The target is a VRR-NUC domain-containing protein, possibly just one domain of it: MRESEIERRLAVSVKKMGGMAVKFTSPGLDGVPDRIVLLPGRKIAFVELKAPGKKPRPLQVKRMRQLKSLGFPVYVVDGVEQIGGVLDEICAT

The starting binder is a nanobody, numbered sequentially along its chain: QVQLVETGGGLVQPGGSLRLSCTASGFTFSRYYMNWVRQAPGKGLEWLSLIRADGGDTSYADSVKGRFTISRDNAKNTLYLQMNSLQPDDTAVYFCARSVNGFPTIYLEWLHHWGQGTQVTVSS

Structure prediction before any mutation:
Amino acid sequence: MRESEIERRLAVSVKKMGGMAVKFTSPGLDGVPDRIVLLPGRKIAFVELKAPGKKPRPLQVKRMRQLKSLGFPVYVVDGVEQIGGVLDEICAT
Amino acid sequence: QVQLVETGGGLVQPGGSLRLSCTASGFTFSRYYMNWVRQAPGKGLEWLSLIRADGGDTSYADSVKGRFTISRDNAKNTLYLQMNSLQPDDTAVYFCARSVNGFPTIYLEWLHHWGQGTQVTVSS
Repeated sequence: MRESEIERRLAVSVKKMGGMAVKFTSPGLDGVPDRIVLLPGRKIAFVELKAPGKKPRPLQVKRMRQLKSLGFPVYVVDGVEQIGGVLDEICAT
Repeated sequence: QVQLVETGGGLVQPGGSLRLSCTASGFTFSRYYMNWVRQAPGKGLEWLSLIRADGGDTSYADSVKGRFTISRDNAKNTLYLQMNSLQPDDTAVYFCARSVNGFPTIYLEWLHHWGQGTQVTVSS
């Protein structure tokens, strides 16, 4: 399975919940997660997408730790089977 | 309520075997990676093993690879750890924990929900 299919499935699932999965870019700050997931009720999380079996690069791990230290949920998704659990956790925040 | 309950701990002789169970409730068990973590007396937490939500992929810490086997039965909402060739330094409280990520080996803070733990003591 390709990363792009995981991305598409995430976007579809988020939209069904009334939310938005938007691309996150930050000129001048490398390694930020690929997506921000926004759900009703002020729910927000950062999501790094990877093709199956691929792991985040060290800089991406550093950025994810920084975001977690600020209190934001951060997830790595490398399979469509993870999406339900991630969204359940975001909704429970 | 998310709930994880470990059972199967106890006293075992060196070289012996134990099988730990972790029963899950309050969530869709088959959507989550599951992990085993232990804490030896006076030591920090040590991640041991991870299994993919569907049971497909597994990972092990070097300290237990070849001796411990993680498995799951999604129909029974139960996670297992088969521990063979146990040694005194395997003595610890063993916890199960769920995660949504396949990379908890790097950062235990990504394990958001934990059981209460079960004591395993390896002694002659």

All structures and effects on binding below are computed estimates, untested by experiment.

## Position 101

Is the nanobody's Asn101Trp mutant predicted to bind better than, worse than or the same as the starting design?

Worse. Neither version settles into a reliable pose on the target, so contacts cannot explain the cost of this much bulkier CDR3 side chain. The starting sequence remains the working design.

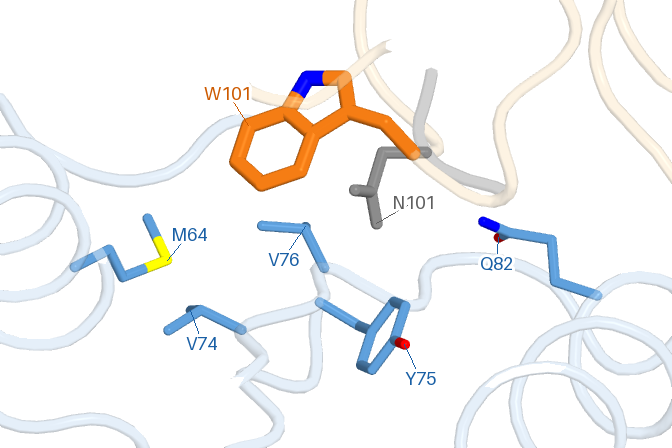
Asn101Trp is shown with the old side chain in gray, the new one in orange and target residues, including Tyr75, Val76 and Gln82, in blue. Dashes in these pictures mark polar contacts in a single prediction; a bond that most other predictions lack is treated as absent in the text.

## Position 100

Would Val100Ile disrupt binding to the target?

No, predicted binding is about the same. The mutation adds a carbon to a branched, hydrophobic CDR3 side chain, but the binder's placement stays too uncertain for contacts to be read. Val100 is kept.

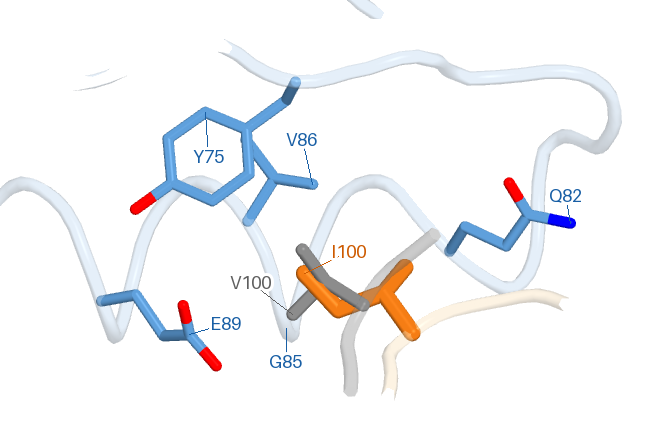
Val100Ile is shown with target Tyr75, Gly85, Val86 and Glu89.

## Positions 31 and 32

What does Arg31His + Tyr32Phe do to the strength of the complex?

It greatly strengthens the modeled complex, and a well-defined pose emerges where there was none. Both CDR1 residues lie against a target helix: His31 rests on target Gly84 and hydrogen-bonds to Asp88, while Phe32 covers target Gly85, Asp88 and Glu89.

Glycines leave a helix surface open, which may suit flat rings. The mutations arrive together, so neither earns the credit alone, and both enter the working design.

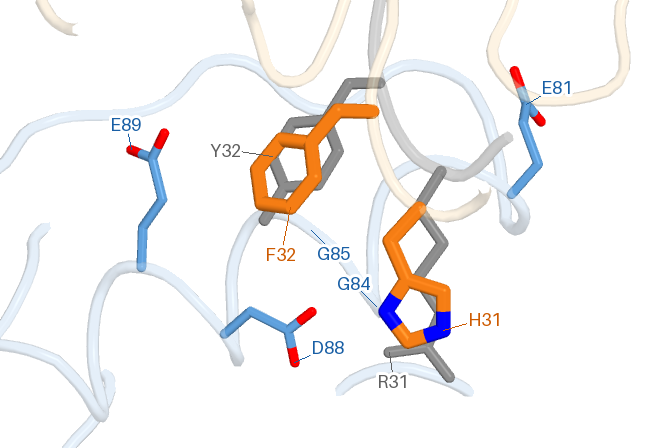
Arg31His + Tyr32Phe is shown with target Gly84, Gly85, Asp88 and Glu89.

## Position 101

Is Asn101Thr better, worse or the same for binding, compared with the working design?

Far worse, by prediction. Asn101 hydrogen-bonds to the backbone of target Val76, in a strand, and lies against target Gln82. Threonine keeps the bond but shifts its packing to Val76. The backbone of binder Val100 gains a hydrogen bond to Gln82, yet binder Arg52 and Ile106 lose target Glu81 and Lys55, respectively. Threonine's branch near the backbone may nudge the binder out of position. Asn101 stays.

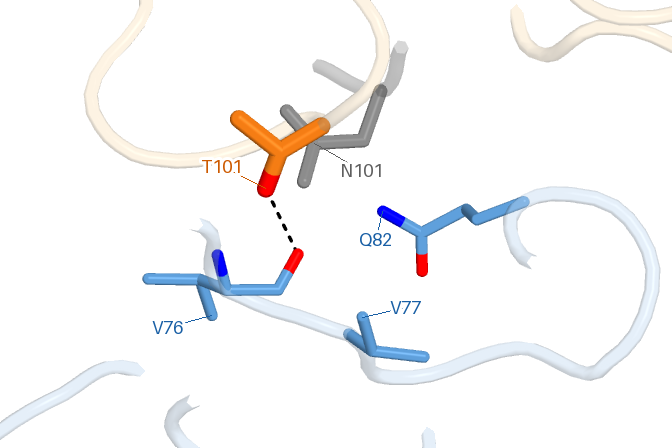
Asn101Thr is shown with target Val76, Val77 and Gln82.

## Positions 33 and 100

Would Tyr33Ser + Val100Phe disrupt binding?

Yes, predicted binding is severely disrupted. In the working design, Tyr33 of CDR1 hydrogen-bonds to target Glu81 and Gln82, and Val100 nestles among target Tyr75, Gly85, Val86 and Glu89. The mutant has no dependable pose. Serine may be too short or phenylalanine too large, but their effects cannot be separated. Neither is kept.

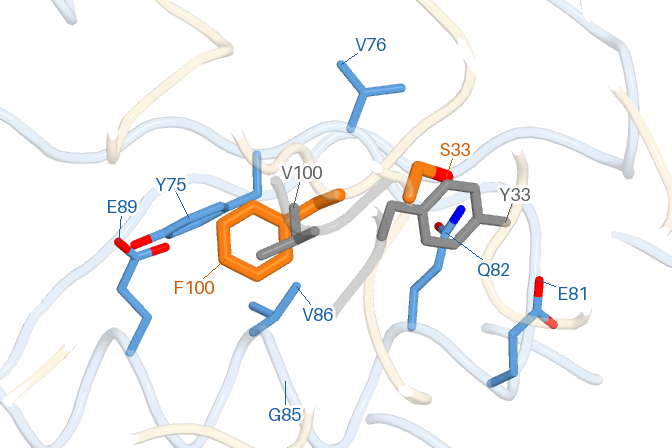
Tyr33Ser + Val100Phe is shown with target Tyr75, Glu81, Gln82, Gly85, Val86 and Glu89.

## Position 107

What does Tyr107Leu do to the strength of the complex?

It is predicted to weaken it. Tyr107, in CDR3, leans on Val61 and Arg65 of a target helix. Leucine finds no lasting contact, and neighboring Ile106 loses target Lys55. Hydrophobicity alone seems a poor substitute for a broad ring, and Tyr107 stays.

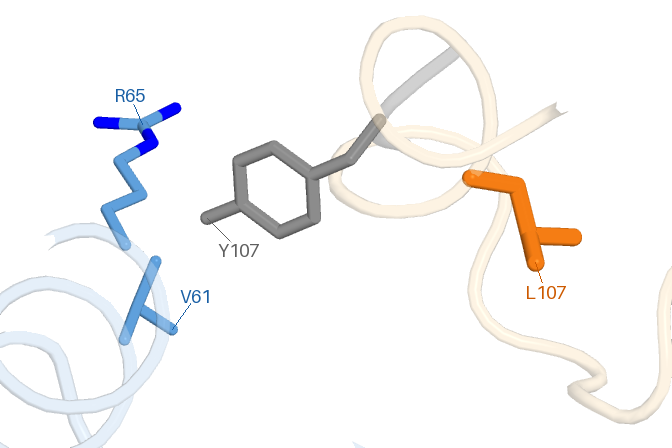
Tyr107Leu is shown with target Val61 and Arg65.

## Position 31

Does the His31Tyr mutant bind better than, worse than or the same as the working design?

Worse, in the model. Histidine touches target Gly84 and hydrogen-bonds to Asp88, whereas tyrosine holds no stable contact. Its larger ring and more distant hydrogen-bond donor probably fit this spot less well. His31 is retained.

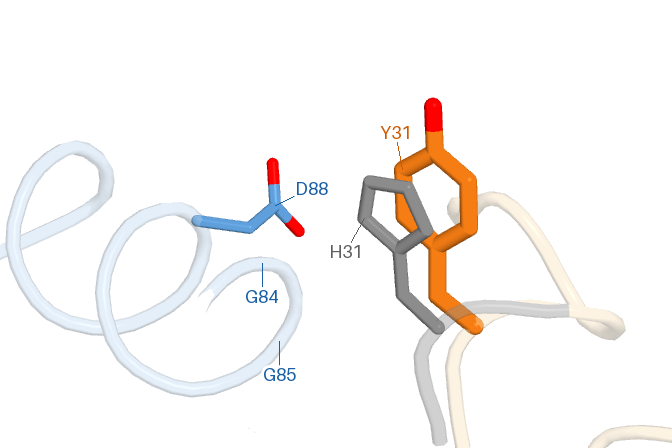
His31Tyr is shown with target Gly84, Gly85 and Asp88.

## Position 107

Would Tyr107His disrupt binding?

Yes, computed binding falls sharply. Histidine does not maintain tyrosine's contacts with target Val61 and Arg65. Binder Trp110 gains packing against target Val74, but binder Tyr33 loses its hydrogen bond to target Gln82, and binder Arg98 and Ile106 lose their packing against target Glu89 and Lys55. A smaller, more polar ring apparently supports the loop poorly. The mutation is dropped.

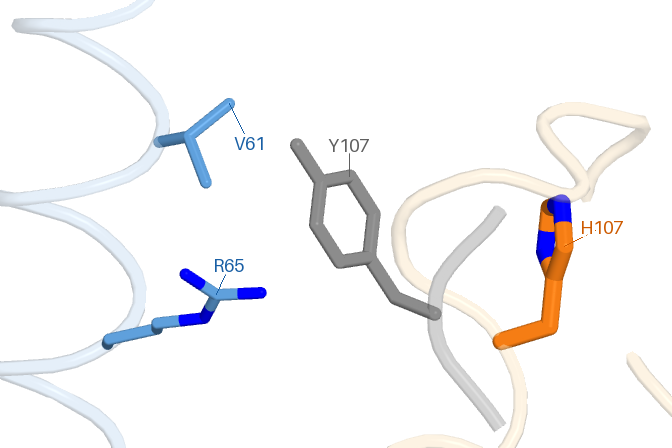
Tyr107His is shown with target Val61 and Arg65.

## Position 107

What does Tyr107Phe do to the strength of the complex?

Nothing notable is predicted. Phenylalanine keeps target Val61 and trades Arg65 for Val76, while binder Arg98 loses its packing against target Glu89. Set beside leucine and histidine, this suggests that the six-membered aromatic ring matters more than the hydroxyl. With no clear gain, the working design keeps Tyr107.

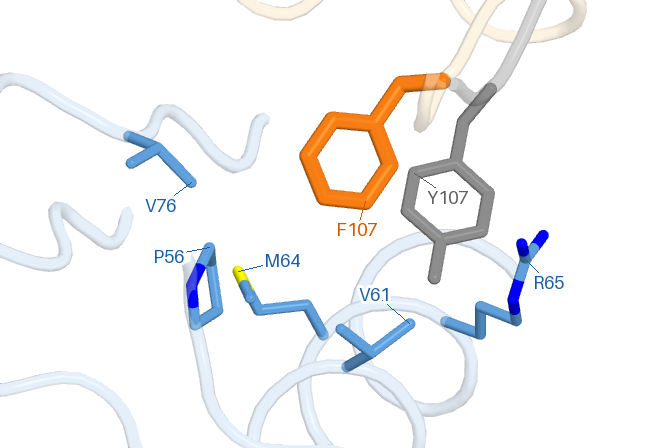
Tyr107Phe is shown with target Val61, Arg65 and Val76.

## Position 103

Is Phe103Val better, worse or the same for binding?

Far worse, according to the prediction. Phe103, in CDR3, sits against target Pro56 and Val76, nonpolar partners well suited to a ring. With valine, the binder can no longer be placed reliably, perhaps because the short side chain cannot span that patch. Phe103 stays.

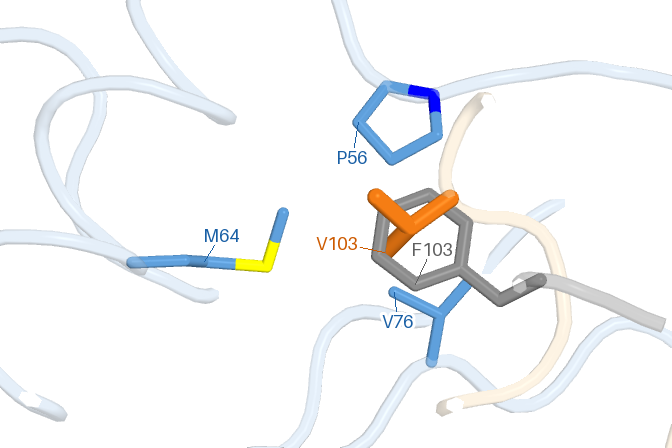
Phe103Val is shown with target Pro56, Met64 and Val76.

## Position 101

Would Asn101Ser disrupt binding?

No, it enhances predicted binding. Like asparagine, serine hydrogen-bonds to the backbone of target Val76 and touches Gln82, so the contacts alone do not explain the gain. Possibly a small, unbranched side chain makes that bond with less crowding than asparagine or threonine. Ser101 joins the working design.

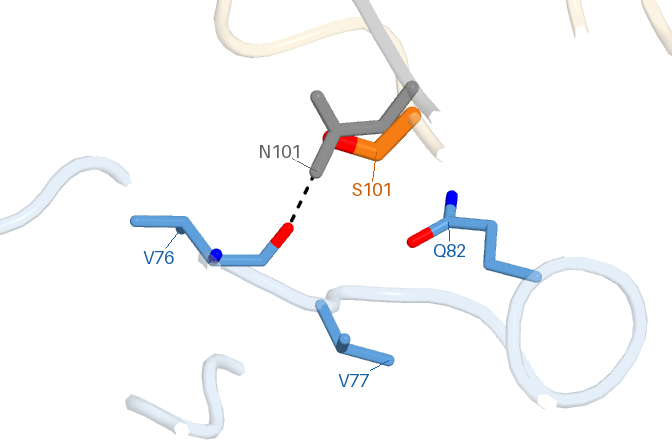
Asn101Ser is shown with target Val76, Val77 and Gln82.

## Position 112

What does His112Asp do to the strength of the complex?

It greatly weakens the modeled complex. His112, in CDR3, hydrogen-bonds to target Lys68. Aspartate might seem a natural partner for lysine, but it ends up near target Glu89, which probably repels it.

Elsewhere, binder Tyr33 and Arg52 gain a hydrogen bond and a salt bridge, respectively, with target Asp78. However, binder His31 and Phe32 lose target Asp88, Tyr33 loses its bond to target Glu81, and binder Asp54 approaches that same negative glutamate. His112 is kept.

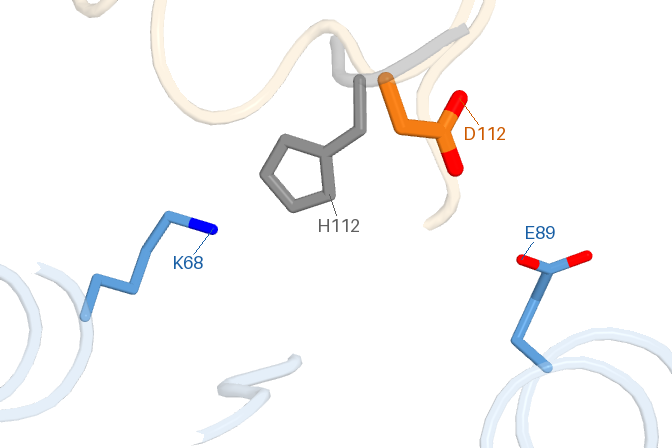
His112Asp is shown with target Lys68 and Glu89.

## Position 107

Is Tyr107Gln better, worse or the same for binding, compared with the working design?

It is predicted to be worse. Flexible, polar glutamine gives up the ring's contacts with target Val61 and Arg65, again suggesting a need for a broad aromatic face.

The backbone of binder Val100 gains a hydrogen bond to target Gln82, and binder Phe103 reaches target Lys55. Against that, binder Tyr33 and Ser101 lose their hydrogen bonds to target Gln82 and Val76, and binder Arg98 no longer rests against target Glu89. Tyr107 stays.

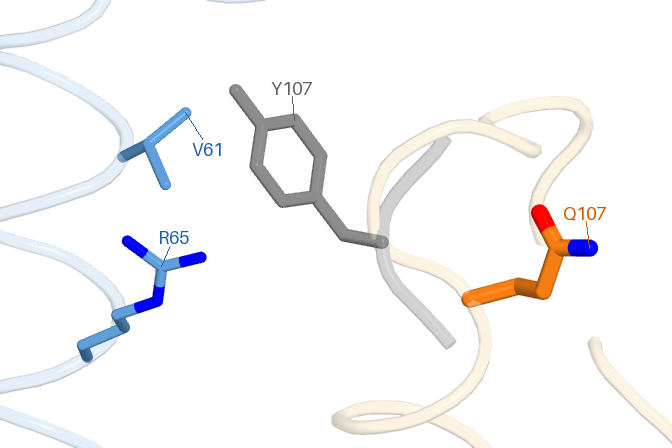
Tyr107Gln is shown with target Val61 and Arg65.

## Position 101

Would Ser101Val disrupt binding?

Yes, modeled binding is badly disrupted, and no trustworthy pose remains. Valine lacks the hydroxyl that lets serine bond to the backbone of target Val76. It also branches like threonine, which fares poorly despite keeping that bond, so shape probably matters as well as polarity. Ser101 is retained.

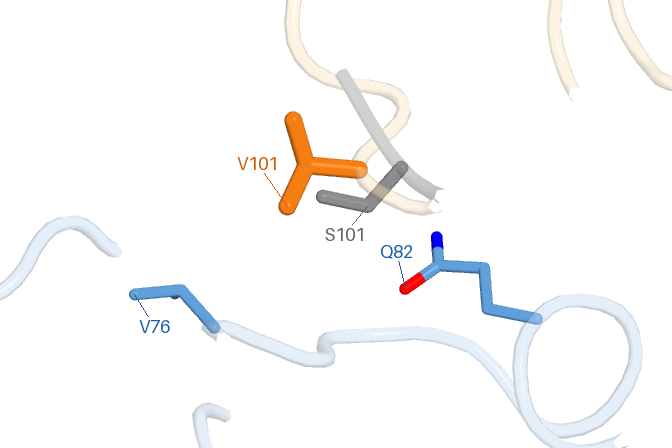
Ser101Val is laid onto the working design's pose, with target Val76 and Gln82.

## Position 33

What does Tyr33Asp do to the strength of the complex?

It is expected to weaken it greatly. Tyrosine hydrogen-bonds to target Glu81 and Gln82 and lies against the latter, while aspartate keeps only the bond to Gln82. Binder Arg52 leaves Glu81 for a salt bridge with target Asp78, and binder Phe32 and Ser101 lose their packing against target Asp88 and Gln82. A short, negative side chain seems ill suited to this acidic helix. The mutation is dropped.

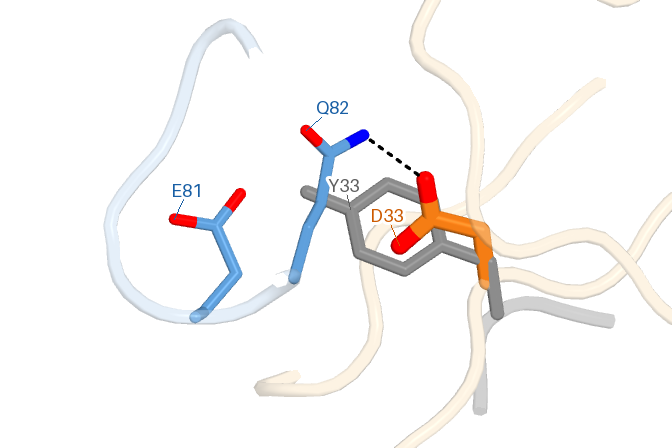
Tyr33Asp is shown with target Glu81 and Gln82.

## Position 53

Is Ala53Ser better, worse or the same for binding?

Better, by prediction. Ala53, in CDR2, has no persistent contact with the target, and serine only grazes target Glu81. A hydroxyl may suit this polar edge, though so faint a contact hardly explains the gain. Ser53 enters the working design.

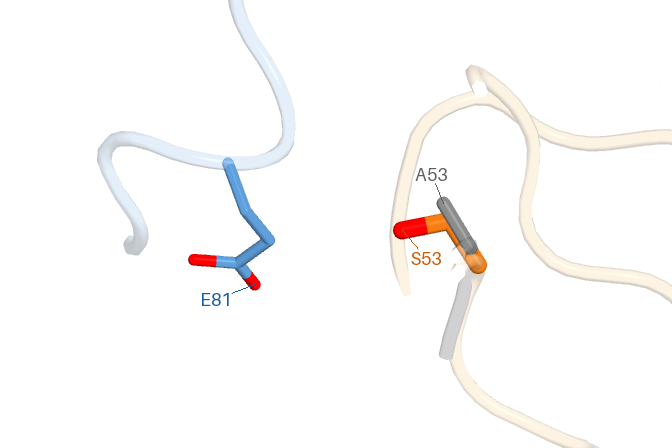
Ala53Ser is shown with target Glu81.

## What the target favors

The best design overall carries Arg31His + Tyr32Phe + Ala53Ser + Asn101Ser and is predicted to bind far better than the start: QVQLVETGGGLVQPGGSLRLSCTASGFTFSHFYMNWVRQAPGKGLEWLSLIRSDGGDTSYADSVKGRFTISRDNAKNTLYLQMNSLQPDDTAVYFCARSVSGFPTIYLEWLHHWGQGTQVTVSS

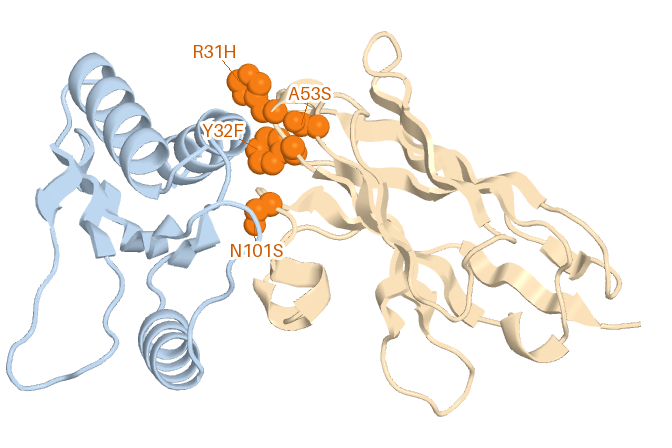
The final complex is shown with the target in pale blue, the binder in pale orange and the side chains that differ from the start as orange spheres.

Along the target's acidic helix, from Glu81 to Glu89, the predictions favor rings in CDR1: His31 and Phe32 over the glycines, and Tyr33 reaching target Glu81 and Gln82. Binder Arg52 also meets Glu81, with serine preferred to alanine beside it at 53, and binder Arg98 forms a salt bridge with target Glu89.

In CDR3, they favor a compact hydrophobic residue at 100, a small, unbranched hydrogen-bonding serine at 101, phenylalanine at 103, and tyrosine or phenylalanine at 107. Binder His112 hydrogen-bonds to target Lys68. Other binder residues contribute without having been varied: Ile106 touches target Lys55, Glu109 pairs with target Arg65, and Trp110 lies across target Met64, Arg65 and Lys68 while bonding to the backbone of Val74.

The predictions argue against threonine, valine or tryptophan at binder position 101, tyrosine at 31, smaller replacements for the six-membered rings at 103 and 107, and aspartate at 33 or 112, close to the target's own negative charges.